# Nanobody variants against a GNAT-family N-acyltransferase

The target is a predicted GNAT-family N-acyltransferase from Eubacteriales, or possibly one domain of it.

Target sequence: MFEFKITDTATDDSKFIRFTVFCDEQGVQKSHEIDELDDNKEAKHIVMYDNGKPIATSRFYKEHGDTWHAGRIAVLKEYRGTGCGRKVLEKAEEEMKKLGAKESFISAQTQAQGFYEALGYKAYGDVYPEEDIPHIAMKKEL

Starting nanobody, numbered sequentially along the chain: EVQLVESGGGVVQPGGSLRLSCVASRIDYTISRMAWYRQTPGNQRDWLATIGKFGKTDYADSVKGRFTVSRDNAKNTVYLQMNSLRPEDTALYYCRDIVYNYWGQGTLVTVSS

Every structure and every change in binding here comes from computation, not experiment.

## CDR1 and its neighbors

Is there any binding benefit from p.Thr30Asn + p.Arg33Tyr?

Prediction: Yes, a benefit over the starting design. Binder position 30 rests against target His64 either way. At position 33, arginine's salt bridge to target Glu130 becomes a tyrosine hydrogen bond, and the ring adds packing against target Phe105 and Tyr128. Binder Tyr37 and Arg96 also engage target Asp126. Tyrosine plausibly suits this mix of aromatic and acidic neighbors, though neither change is tested alone. Both carry forward, making this variant the reference, the best design so far.

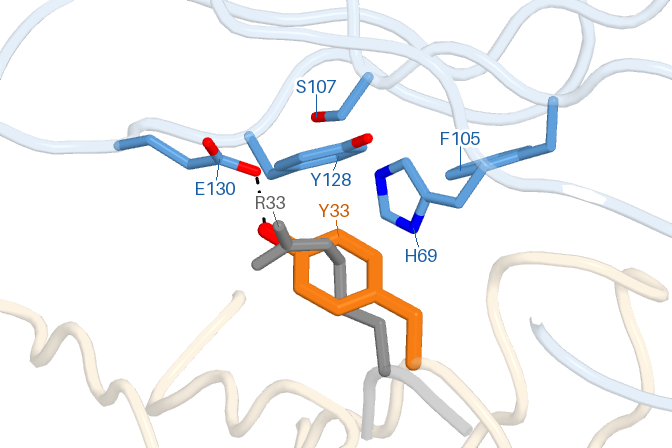
The p.Arg33Tyr change near target Phe105, Tyr128 and Glu130, with the old side chain gray, the new one orange and target residues blue. Dashes in these pictures mark polar contacts in a single prediction; the description keeps to bonds found in a majority of the models.

How is binding affected by p.Asn30Ser?

Prediction: It isn't, really. Serine lies against target His64 just as asparagine does, and binder Lys53 picks up contact with target Glu63. Either small polar side chain seems adequate, and the reference keeps Asn30.

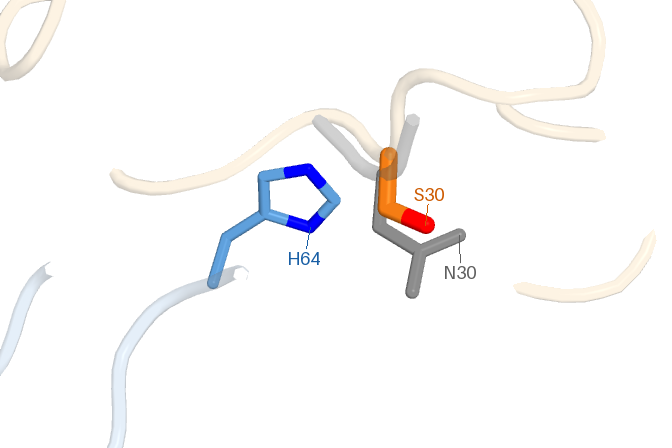
The p.Asn30Ser change beside target His64.

Should the p.Asp28Tyr variant be considered a downgrade from the reference?

Prediction: Yes, a steep downgrade. Binder Asp28 only grazes target His64, whereas Tyr28 hydrogen-bonds to it through the backbone. Elsewhere, however, binder Tyr37 and Arg96 both let go of target Asp126. Those losses may outweigh the new bond, but the contacts do not show how the change causes them.

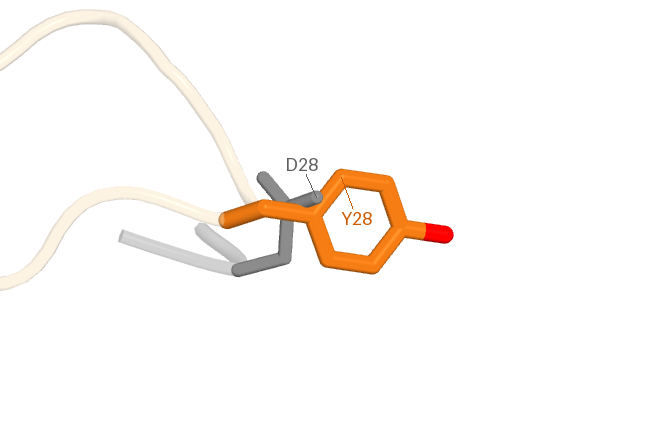
The p.Asp28Tyr change, with no target residue near enough to draw.

Is the p.Ser32Asn variant a gain or a loss for binding?

Prediction: Seemingly a heavy loss. Binder Ser32 sits against target Glu63, and with asparagine there the complex cannot be modelled with confidence. The larger side chain may not fit, but without reliable contacts that remains a guess.

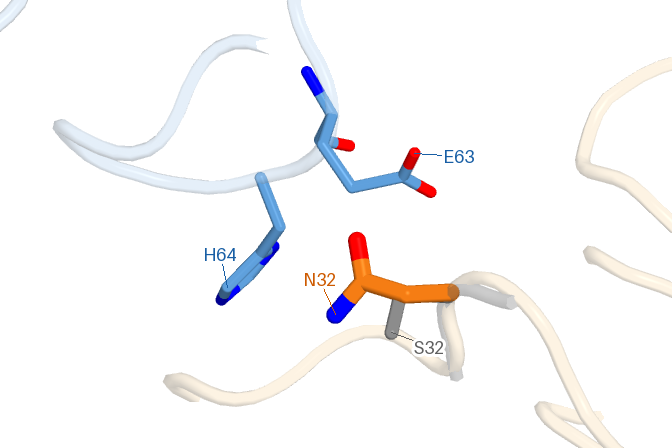
The p.Ser32Asn variant overlaid on the earlier design's pose, beside target Glu63 and His64.

## CDR1 paired with CDR2

Is the p.Tyr29His + p.Phe54Leu variant a stronger binder than the reference, or a weaker one?

Prediction: A much weaker one. Binder position 29 only brushes target His64 with either residue. Phe54 lies across target Leu37, Glu42 and Tyr61, while leucine keeps Leu37 and exchanges the other two for Glu36. Binder Tyr33 also loses target Phe105, and binder Tyr37 loses target Asp126. Leucine may cover this patch less well than a flat ring, although His29 could share the blame.

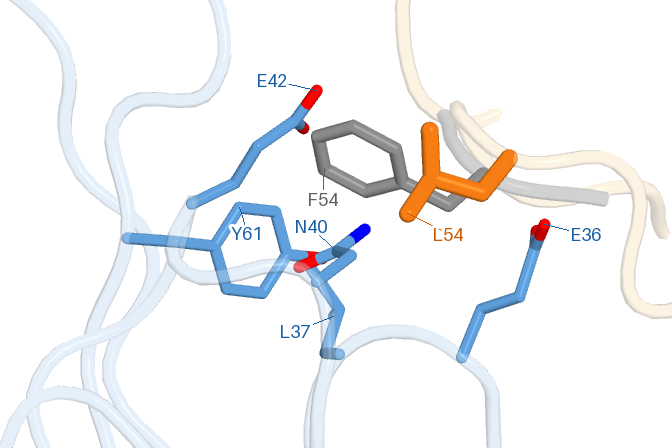
The p.Phe54Leu change among target Glu36, Leu37, Glu42 and Tyr61.

How does p.Tyr33Lys + p.Phe54Trp look for binding?

Prediction: Unremarkable, with binding about unchanged. Binder Lys33 forms a salt bridge with target Glu130 but gives up tyrosine's packing on target Phe105 and Tyr128. Binder Trp54 holds target Leu37 and Glu42 without Tyr61, and binder Ile98 slips off target Phe105. Charge pairing may make up for lost packing, or the two changes may offset each other. Neither is kept.

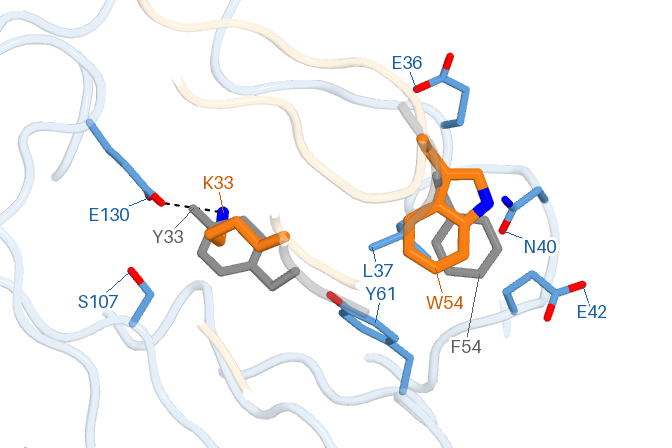
The p.Phe54Trp and p.Tyr33Lys changes, with target Leu37, Glu42, Tyr61 and Glu130.

## CDR3 and the surface it meets

Does p.Tyr100Thr bring any binding benefit?

Prediction: Yes, binding improves. Binder Tyr100 packs against target His64 and Thr67, hydrogen-bonding to the backbone of the first and also to the second. Threonine keeps only the His64 packing, and binder Ser32 replaces Asn30 against that same histidine. The contacts do not explain the gain, though a smaller residue might let the loops settle more comfortably. Thr100 joins the reference.

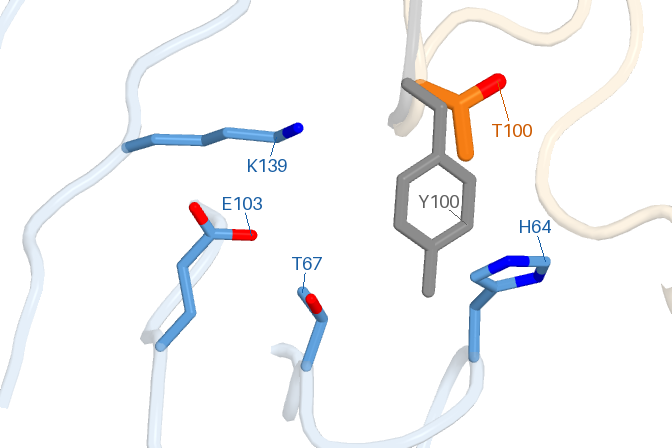
The p.Tyr100Thr change near target His64 and Thr67.

What does p.Ile98Phe do to binding?

Prediction: It strengthens it. Both residues at binder position 98 pack against target Phe105 and Tyr128 and make a backbone hydrogen bond to target Tyr124. With phenylalanine, binder Tyr33 gains packing on target His69 and Glu130. Binder Asn30 returns to target His64 as Ser32 and Thr100 leave it, and binder Val99 leaves target Glu63. A ring probably fills the space by the two target aromatics better than a branched chain does. Phe98 carries forward.

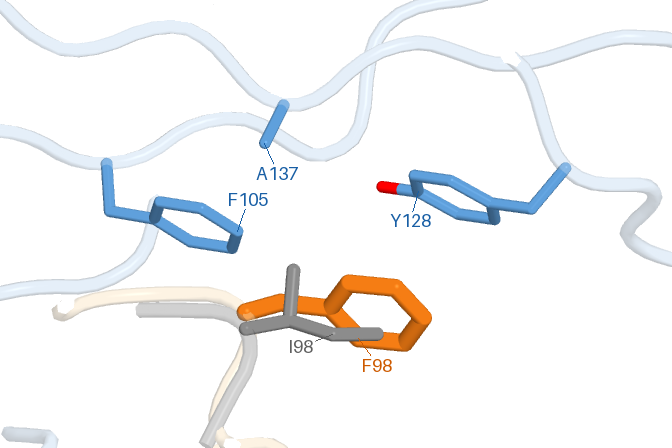
The p.Ile98Phe change beside target Phe105, Tyr128 and Ala137.

Would p.Asn30Val + p.Phe98Ile count as a downgrade from the reference?

Prediction: Yes, a downgrade. Binder Val30 makes only glancing contact with target His64, where asparagine packs against it. Ile98 keeps the same target partners as phenylalanine, and binder Val99 regains target Glu63. But binder Tyr33 loses target His69, and the hydrogen bond and salt bridge to target Asp126 disappear. This agrees with a preference for Phe98, while leaving valine's own effect unknown.

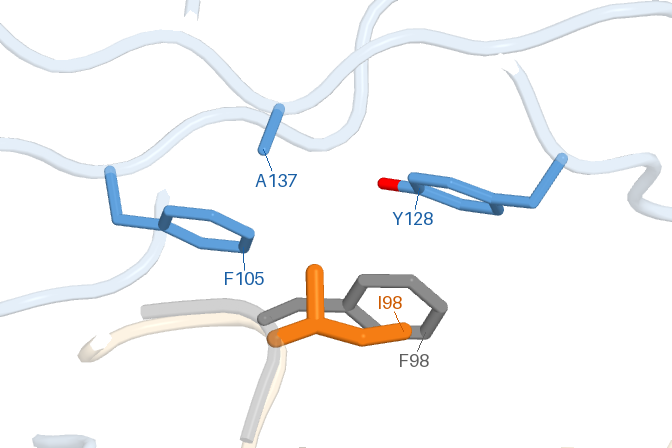
The p.Phe98Ile change beside target Phe105, Tyr128 and Ala137.

## Around target Glu36 and Glu130

Does the p.Gly55His variant gain or lose binding?

Prediction: Seemingly neither; a wash. Binder Gly55 has no consistent target partner, and histidine just reaches target Glu36. This CDR2 position appears to have room for a side chain but little to offer it. Glycine stays.

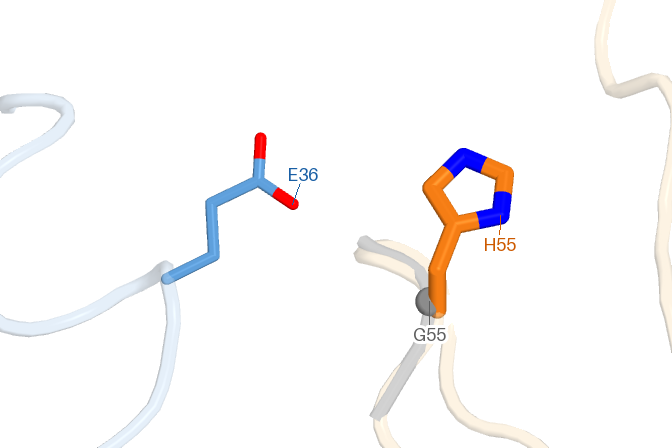
The p.Gly55His change near target Glu36.

Which better describes the p.Tyr33Thr variant, stronger than the reference or weaker?

Prediction: Far weaker. Binder Tyr33 packs against target His69, Phe105 and Glu130 and hydrogen-bonds to that glutamate. Threonine drops all of this and bonds to target Glu63 instead. Binder Asp58 and Val99 gain some packing, but binder Asn30 loses target His64 and binder Lys56 loses its bond to the target His32 backbone. Since lysine is tolerated here alongside Trp54, threonine's problem may be its short reach as much as its missing ring.

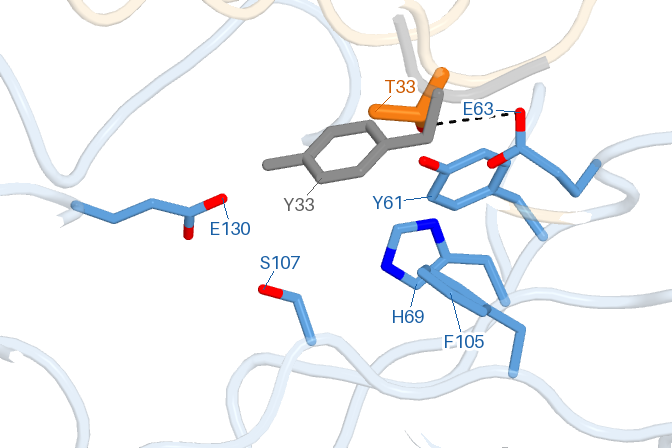
The p.Tyr33Thr change among target Glu63, His69, Phe105 and Glu130.

How does binding look with p.Tyr33His + p.Phe98Val?

Prediction: Poor; it deteriorates sharply. Binder His33 keeps the hydrogen bond to target Glu130 and adds a backbone bond to target Glu63, but loses tyrosine's packing. Binder Val98 retains phenylalanine's target partners with a much smaller side chain. Contacts around target His64 reshuffle, and bonds to target Asp126 and His32 are lost. Shrinking both residues probably leaves the area around target Phe105 underfilled, though their separate effects are unknown. The reference stands.

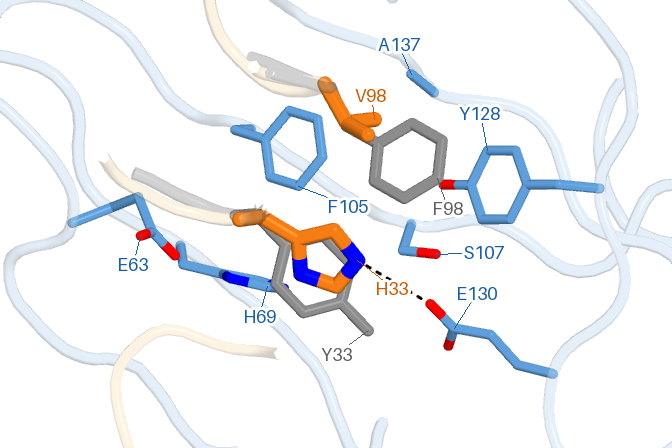
The p.Tyr33His and p.Phe98Val changes near target His69, Phe105, Tyr128 and Glu130.

## CDR2 and the acidic surface

Is anything gained in binding from p.Phe54Thr?

Prediction: Nothing. It is a serious liability. Like leucine, binder Thr54 touches target Glu36 and Leu37 and loses Glu42 and Tyr61. Binder Lys56 also comes away from target His32 and Asp35, and binder Tyr33 from target His69. This time the change at 54 stands alone. Together with the leucine and tryptophan variants, it suggests that the patch needs a large aromatic side chain.

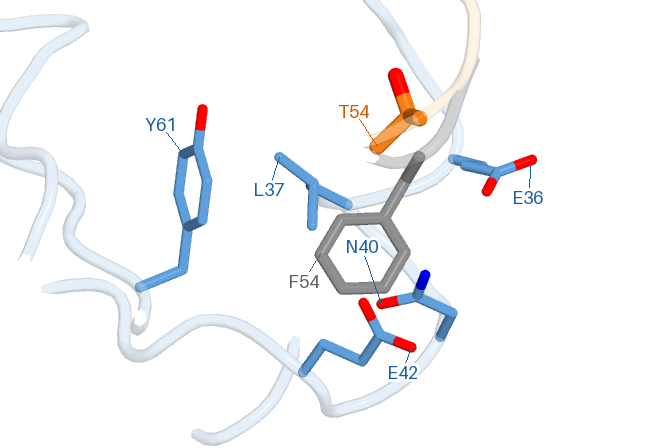
The p.Phe54Thr change among target Glu36, Leu37, Glu42 and Tyr61.

How is binding affected by p.Lys53Gly + p.Asp58Thr?

Prediction: Very negatively. Binder Lys53 lies along target Tyr61 and Glu63 and hydrogen-bonds to the backbone of target Lys62 and Glu63. Glycine manages only a backbone bond to Glu63. Binder Thr58 removes a like-charge pairing with target Glu131, but also gives up the bond to that residue's backbone, resting on target Glu130 instead. Binder Tyr33 loses its packing on Glu130 too. The lost anchoring probably outweighs any relief from repulsion, though neither change can be singled out.

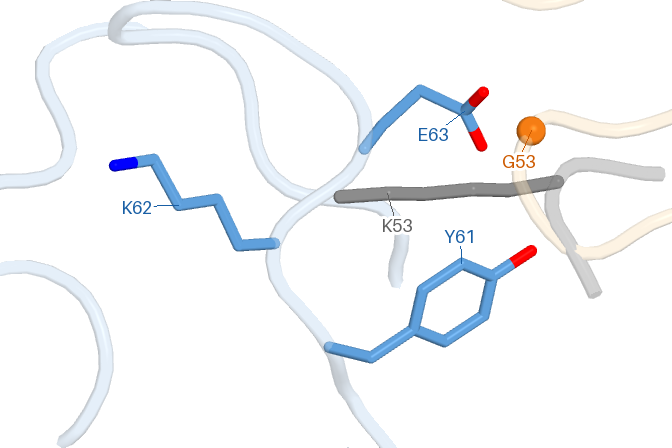
The p.Lys53Gly change beside target Tyr61, Lys62 and Glu63.

Is the p.Lys56Asn variant a step down from the reference?

Prediction: Yes, a large one. Binder Lys56 forms a salt bridge with target Glu131, packs against target Asp35 and hydrogen-bonds to the target His32 backbone. Asparagine keeps only a faint touch on Asp35. Lysine's length and positive charge appear to be worth more than the cost of sitting near target Arg72.

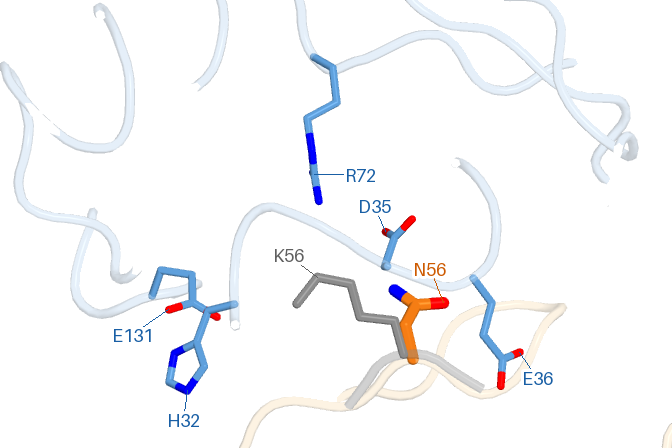
The p.Lys56Asn change among target His32, Asp35, Arg72 and Glu131.

## What this target wants from a binder

The best design overall carries p.Thr30Asn + p.Arg33Tyr + p.Ile98Phe + p.Tyr100Thr. It is predicted to bind far better than the starting nanobody, and its interface is modelled with confidence.

Final sequence: EVQLVESGGGVVQPGGSLRLSCVASRIDYNISYMAWYRQTPGNQRDWLATIGKFGKTDYADSVKGRFTVSRDNAKNTVYLQMNSLRPEDTALYYCRDFVTNYWGQGTLVTVSS

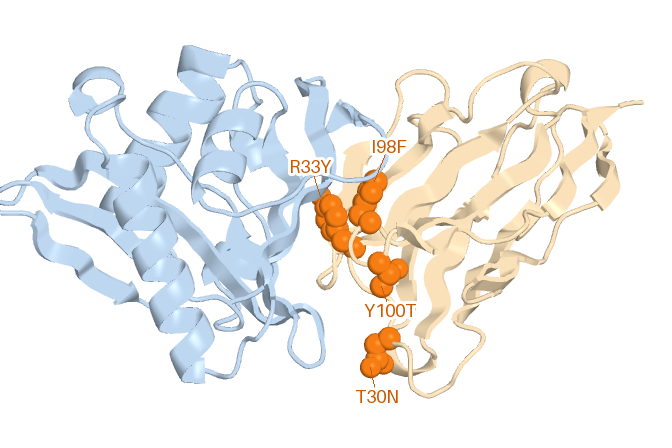
The final complex, with the target pale blue, the binder pale orange and side chains that differ from the start as orange spheres.

The predictions favor aromatic side chains at three binder positions. Tyr33 meets target His69, Phe105 and Glu130, Phe98 meets target Phe105 and Tyr128, and Phe54 covers target Leu37, Glu42 and Tyr61. Lys33 with Trp54 is a comparable alternative, tested only as a pair and before Phe98 is introduced.

They also favor a long, positive side chain at binder position 56, pairing with target Glu131, and keeping binder Lys53 and Asp58, which are only tested together. Binder Tyr37 and Arg96 hold target Asp126, and several weaker variants lose one or both of those contacts. Near target Glu63 and His64, small polar binder residues do well: serine at 32, asparagine or serine at 30, and threonine at 100.

The changes the predictions argue against are shortening binder residues 33, 54 or 56 to small polar side chains, going back from phenylalanine to a branched chain at 98, and putting tyrosine at 28 or asparagine at 32.